Designing a minibinder against a Deinococcus PTS EIIA type-4 domain-containing protein

Target sequence: MSTAIVVVAHTQQLAQSVLELTLQMTRTPHQLWAVGGTDHGGVGTSAHKIEMALQEALEKHEGAVLLLDLGSACLNARIASEKFRDRPVYIAEAPLVEGTILAGVAAAAGEVPEVVKARAEEARNIRKVIGGLE

Starting binder sequence: SSEFAHLSDARLDFAERQIERHIRFIELALDIALTGAAKNGDPDSPSQPGYGMIQAIKSQLAAARERLRVAREEKRRRAQ

Here is the predicted structure of the unmutated complex.
């Protein structure tokens, strides 16, 4: 009865840092996974690493929501997710950091995977840059 | 002296707006947390599964609101 958040980035350090920032708010380390890098430790992503993270997460949680650092992670995230098509596994279309924080809060509050995905995607409307003298 | 004392008037206005934007993000996070927690009964109950998270978000919100108060107080002092 819970949702896991899987942070996918082109480096493990980036994914882990986003996870750690999210924990400052959610306090739920058992719901967050960070995965990054190629199979050989280079910059990129690995469908195999994402699949292993999903396998571990779905042993403990009902479903999962993936957040991506760059669109070029999407193919590997989709390939990994295909192994779990009978489970509620979603890729959120959201900025990595704000999306992970909002997803993490929703998951920590006990929301189902579909809702967690939607909360992450609300981050698309958050503007970071403020205009001048207004 | 406050953390805002060295800023120009224009930069102080900008900082105030940035703090307001940050507060809006924390308020969104709190709304999400409380909406989910309400499905499990009283969202303010210490036995609520999300209680620790909700308290952490409330603490961050209070800190950001205090920063805003201080920025606004500095603006008022400069307007005199």
């Amino acid at each position: 009865m819970s949702t896991a958040i899987v942070v996918v980035a082109h480096t493990q350090q980036l994914a882990q840092s986003v996870l750690e920032l999210t924990l400052q708010m959610t306090r739920t380390p058992h719901q967050l996974w960070a995965v990054g890098g190629t199979d050989h430790g280079g910059v990129g992503t690995s469908a195999h690493k994402i699949e292993m993270a999903l396998q571990e997460a779905l042993e403990k949680h009902e479903g999962a929501v993936l957040l991506l650092d760059l669109g070029s992670a999407c193919l590997n995230a989709r390939i990994a997710s295909e192994k779990f098509r009978d489970r509620p596994v979603y890729i959120a279309e959201a900025p990595l950091v704000e999306g992970t924080i909002l997803a993490g809060v929703a998951a920590a509050a006990g929301e189902v995977p579909e809702v967690v995905k939607a909360r992450a995607e609300e981050a698309r409307n958050i503007r970071k840059v403020i205009g001048g003298l207004e | 002296s406050s953390e805002f004392a060295h800023l120009s008037d224009a930069r102080l206005d900008f900082a105030e707006r940035q703090i307001e934007r940050h507060i809006r993000f924390i308020e969104l996070a709190l709304d999400i947390a409380l909406t989910g927690a309400a499905k499990n009964g009283d969202p303010d109950s210490p036995s609520q599964p999300g209680y620790g998270m909700i308290q952490a978000i409330k603490s961050q919100l209070a800190a950001a609101r205090e920063r805003l108060r201080v920025a606004r107080e500095e603006k008022r002092r400069r307007a005199q």

Nothing here was measured in a lab: every structure and outcome is a computed prediction.

Could R17W/A33S weaken the starting binder's interaction with the target? Yes, it is predicted to weaken it greatly. On the binder's first helix, R17 packs against target I130 and hydrogen-bonds to the backbone of target G131 and G132. Tryptophan keeps only the packing, and binder F14 and Q18 lose their hold on I130, perhaps disturbed by the bulky ring. Position 33 merely grazes the target either way, though its edit may contribute.

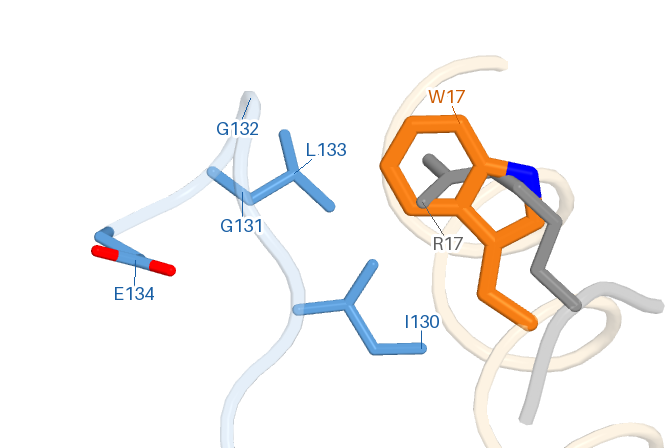
R17W near target I130, G131 and G132, with the old side chain gray, the new one orange and target residues blue. The close-ups each come from a single predicted structure, whose polar contacts are dashed; the text counts only contacts that most of the models share.

Does I32V/Q60I reduce affinity for the target? No, predicted affinity holds steady. On the first helix, valine gives up I32's contact with target L102 but still meets V105, A106 and R119, so a slightly smaller hydrophobic residue seems adequate. On the second helix, position 60 trades a hydrogen bond to target Q24's backbone for packing against target M25. Neither edit is kept.

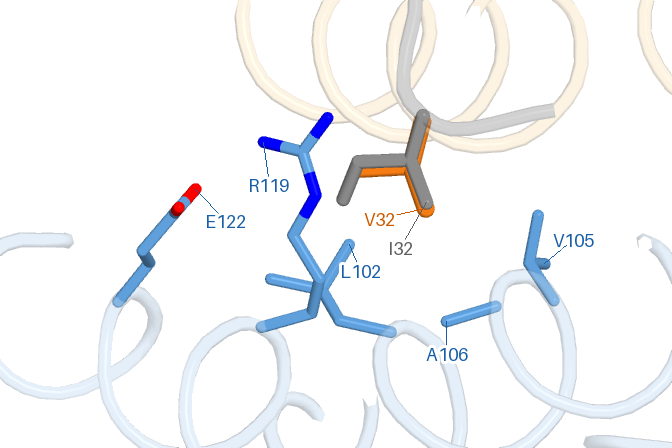
I32V beside target L102, V105, A106 and R119.

Would R17H/Q60Y help or hurt? Neither, really, in the prediction. Histidine stays against target I130 but loses arginine's backbone hydrogen bonds, which suggests that those bonds are dispensable. Tyrosine at 60 exchanges the bond to target Q24 for contact with target M25, as isoleucine did. The starting design remains the best so far.

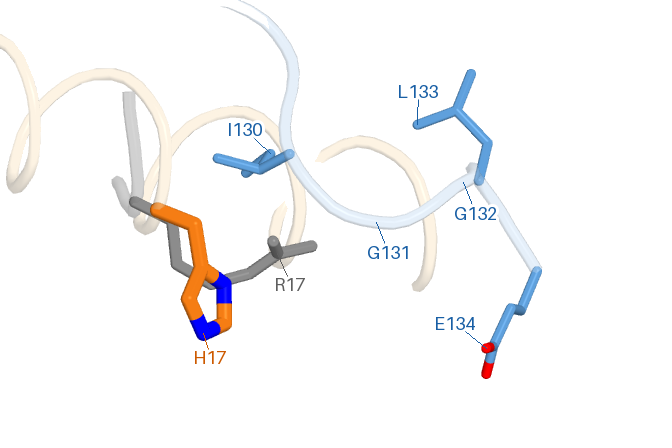
R17H beside target I130, G131 and G132.

What does F14M/Q18I do to affinity? It leaves predicted affinity about unchanged. Methionine only brushes target I130, where F14 packed, while isoleucine preserves Q18's contact with it. Binder R17 also loses its bond to target G131. This loop of the target appears to tolerate some variation in its partners, and the edits are dropped.

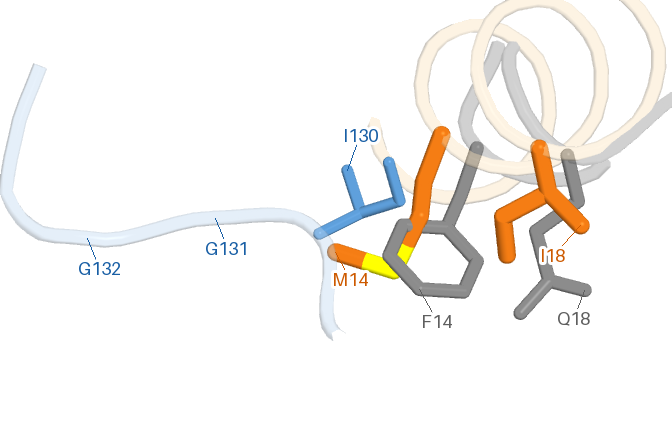
F14M/Q18I beside target I130, G131 and G132.

Which way does affinity move with I32E/G50L? Sharply downward, by prediction. Glutamate forms a salt bridge with target R119, but puts a charge against hydrophobic V105 and A106 and near the target's like-charged E111, which probably costs more than the bridge returns. On the second helix, leucine at 50 reaches target A109, while binder M53 loses A109 and binder I57 loses V105. Either edit could be responsible.

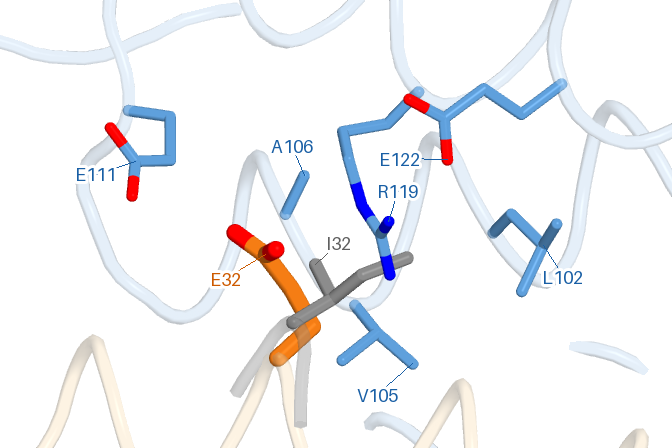
I32E among target L102, V105, A106, E111 and R119.

Could R21Q/G50Q weaken the interaction? Unlikely; it is predicted to strengthen it. Glutamine at 21 retains arginine's hydrogen bond to target R127's backbone, though not its packing on I130. Where G50 hardly touched target A108, glutamine packs against A109 and bonds to its backbone. That added contact may help, as may removing a positive charge near R127. Both edits are carried forward in the best design so far.

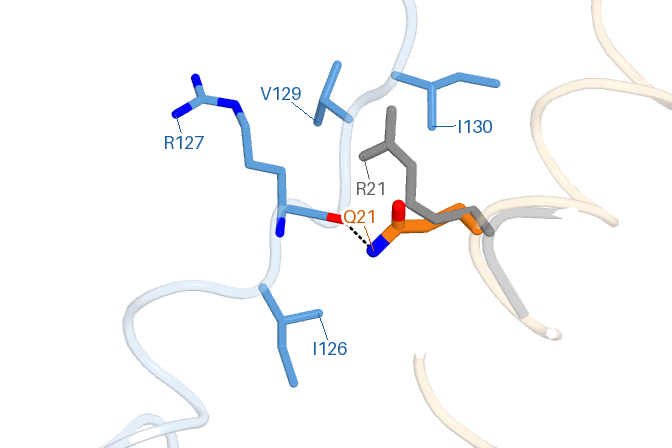
R21Q beside target I126, R127 and I130.

Does A10P/L28R reduce affinity? No, predicted affinity rises. L28 lay against target L102, whereas arginine forms a salt bridge with target E122, despite the like charge of target R119 nearby. Proline at 10 adds only a glancing touch on target L133. The salt bridge is a plausible cause, although neither edit is tested alone. Both join the best design so far.

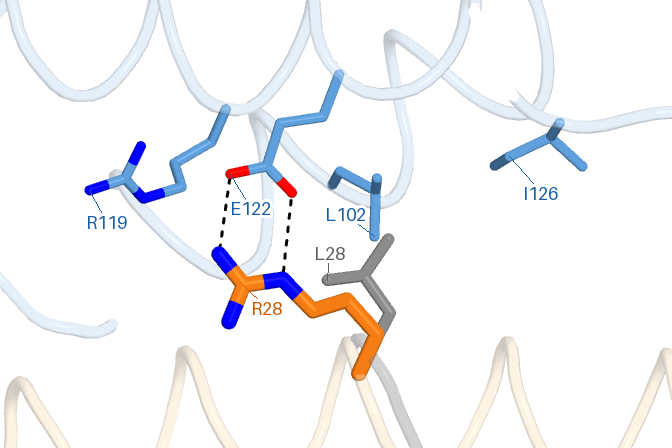
L28R beside target L102, R119 and E122.

Would A29L/Q50G help or hurt? It is predicted to hurt. Leucine packs against target M25, I101, L102 and V105, a surface that A29 only skimmed. Yet binder F25, I32 and A56 lose contact with target E98, L102 and R27 respectively, suggesting crowding. Returning to glycine at 50 also removes the packing and hydrogen bond at target A109.

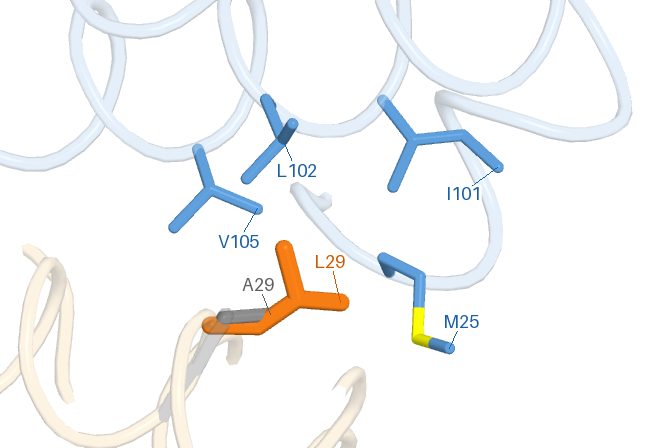
A29L beside target M25, I101, L102 and V105.

What does H22Q/M53A do to affinity? It lowers predicted affinity greatly. From the second helix, M53 spans target T26, V105, A108 and A109, but alanine reaches only T26, and binder Q50 loses its bond to A109. Position 22 has no steady target contact with either residue, so losing methionine's long hydrophobic side chain is the likelier cause.

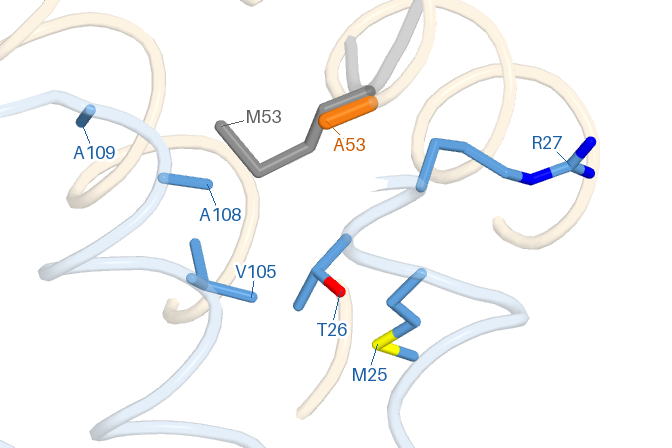
M53A beside target T26, V105, A108 and A109.

Which way does affinity move with I32W/M53I? Far downward in the prediction, and the binder can no longer be placed with confidence. Tryptophan may be too large for I32's site at target L102, V105, A106 and R119, and branched isoleucine may lack M53's reach. Without a reliable structure, both explanations are tentative.

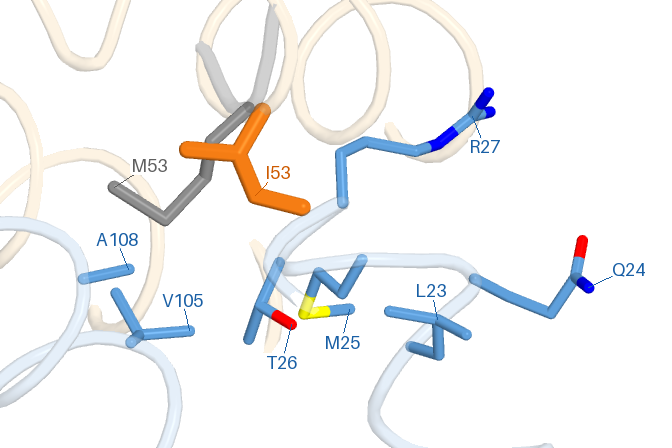
M53I laid onto the earlier design's pose, near target T26, V105 and A108.

Could D13S/N40H weaken the interaction? Unlikely; it is predicted to stay similar. Neither original residue steadily touches the target. Serine remains out of contact, and histidine just grazes target A109. Binder Q50 loses its hydrogen bond to A109, so that bond seems inessential. The edits are not kept.

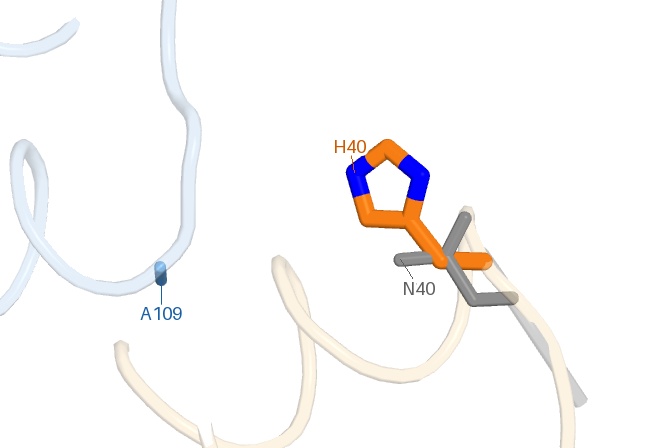
N40H near target A109.

Does I32S/I57F reduce affinity? Yes, predicted affinity falls steeply, and no trustworthy bound arrangement emerges. Binder I32 and I57 meet target V105 from different helices, with I57 also touching target M25. Small, polar serine would cover this hydrophobic surface poorly, and phenylalanine may crowd it, but their effects cannot be separated.

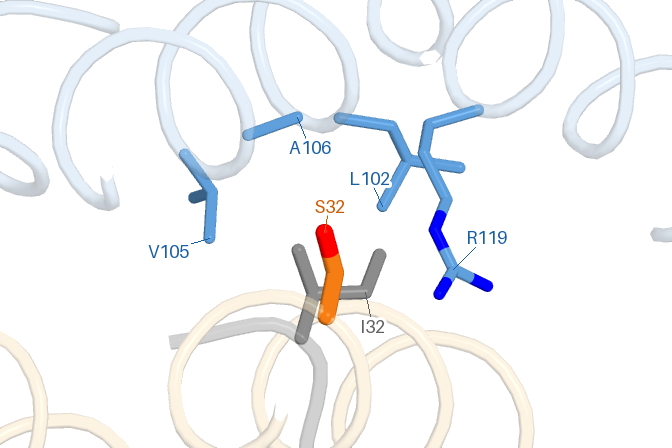
I32S beside target L102, V105, A106 and R119.

Would F25T/I57L help or hurt? It is predicted to hurt badly, leaving the binder's placement uncertain. On the first helix, F25 lies across target E98, I101, L102 and I126, a broad patch that threonine is probably too small to cover. Leucine preserves I57's greasiness but changes its shape, which could also matter at target M25 and V105.

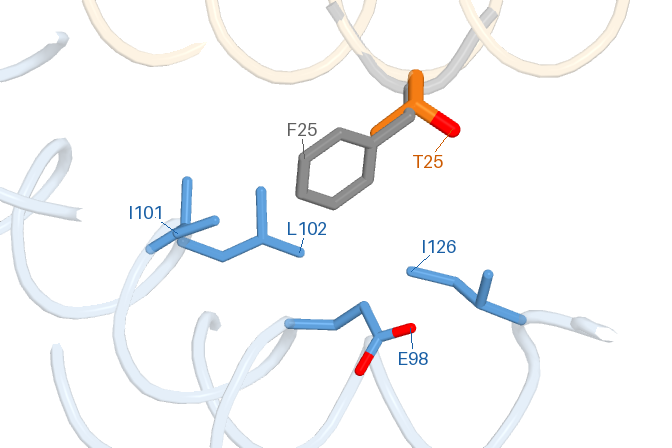
F25T laid onto the earlier design's pose, near target E98, I101, L102 and I126.

What does I32T/I57V do to affinity? It lowers predicted affinity greatly. Threonine keeps target V105 and A106 but loses L102 and R119, while valine at 57 keeps target M25 but loses V105. Similarly sized valine was tolerated at 32 earlier, so threonine's polarity, the shorter side chain at 57, or both may be to blame. New packing by binder R11 and R28 does not compensate.

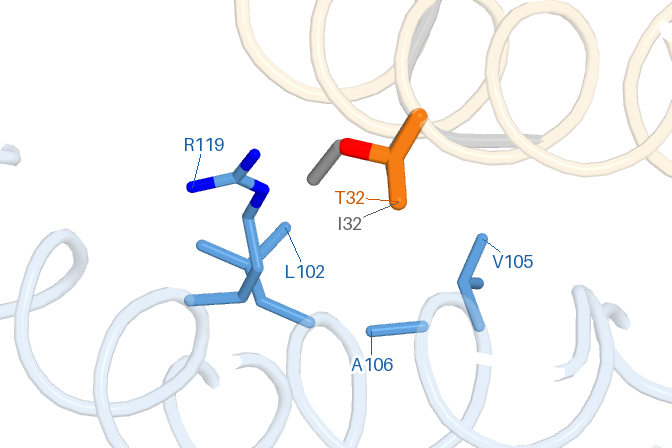
I32T beside target L102, V105, A106 and R119.

Which way does affinity move with R17Y/R28Y? Steeply downward, as modelled. Tyrosine at 28 packs against target L102 and E122, but replaces the salt bridge to E122 with a hydrogen bond. Tyrosine at 17 keeps target I130 and loses the bond to G131, while binder Q18 loses I130 and binder Q21 loses its bond to target R127. This echoes R17W, hinting that large rings at 17 unsettle their neighbors, though the lost bridge may matter too.

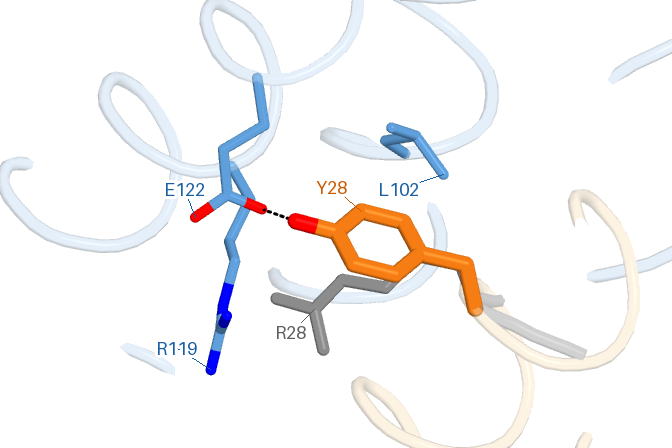
R28Y beside target L102, R119 and E122.

Could K39Q/Q50K weaken the interaction? Yes, it is predicted to weaken it. On the first helix, K39 forms a salt bridge with target E111, whereas neutral glutamine makes no steady contact. Lysine at 50 packs against target A108 and A109 without Q50's hydrogen bond. Since that bond disappeared harmlessly with D13S/N40H, the missing salt bridge is the stronger suspect, although the new charge at 50 may contribute.

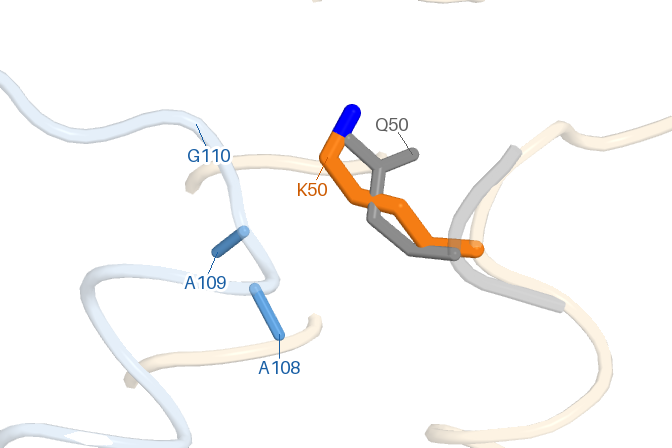
Q50K beside target A108, A109 and G110.

Does F25D/Q60V reduce affinity? Yes, predicted affinity drops sharply, and the modelled complex becomes unreliable. Aspartate would replace F25's ring with a negative charge facing hydrophobic target I101, L102 and I126 and acidic E98. Valine cannot make Q60's side-chain bond to target Q24, but other replacements at 60 were tolerated, which points toward position 25.

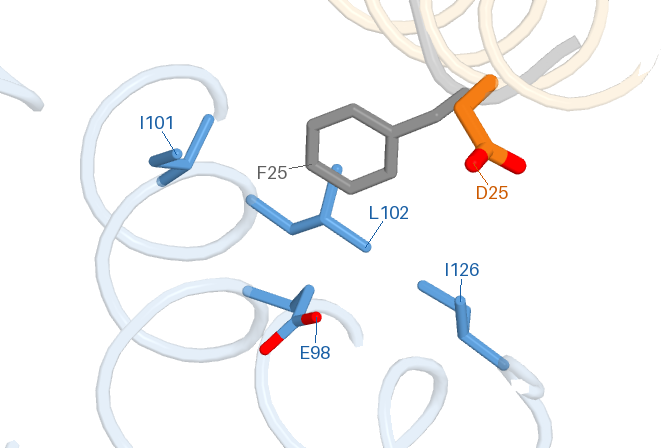
F25D laid onto the earlier design's pose, near target E98, I101, L102 and I126.

The best design overall carries A10P/R21Q/L28R/G50Q, with a confidently predicted interface and better predicted binding than the start. Its sequence is: SSEFAHLSDPRLDFAERQIEQHIRFIERALDIALTGAAKNGDPDSPSQPQYGMIQAIKSQLAAARERLRVAREEKRRRAQ

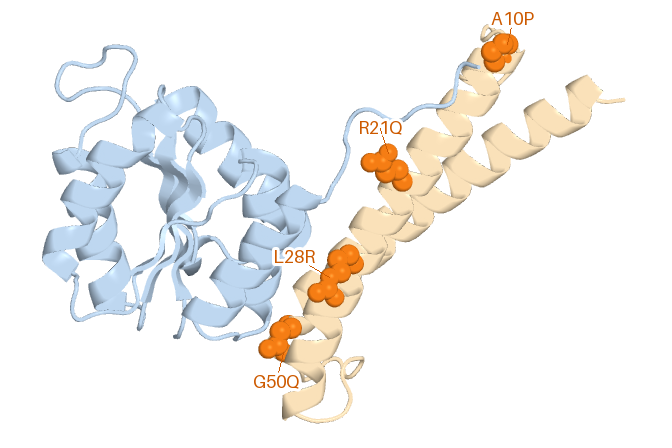
The final complex, with the target pale blue, the binder pale orange and side chains that differ from the start as orange spheres.

The predictions favor a closely fitted hydrophobic center around target M25, I101, L102 and V105. On the binder, that means a broad aromatic ring at 25, isoleucine or valine at 32, long, flexible methionine at 53 and isoleucine at 57, with small alanine at 29. Around this center, they favor positive charges at binder 28 and 39 facing target E122 and E111, and glutamines at 21 and 50 facing the backbone of target R127 and A109. Binder 14, 17 and 18, which cover target I130, appear more forgiving, as does 60.

Because edits came in pairs, each preference is an inference. The predictions argue against polar or charged residues in the hydrophobic center, shrinking or overfilling it, placing tryptophan or tyrosine at 17, and giving up either salt bridge.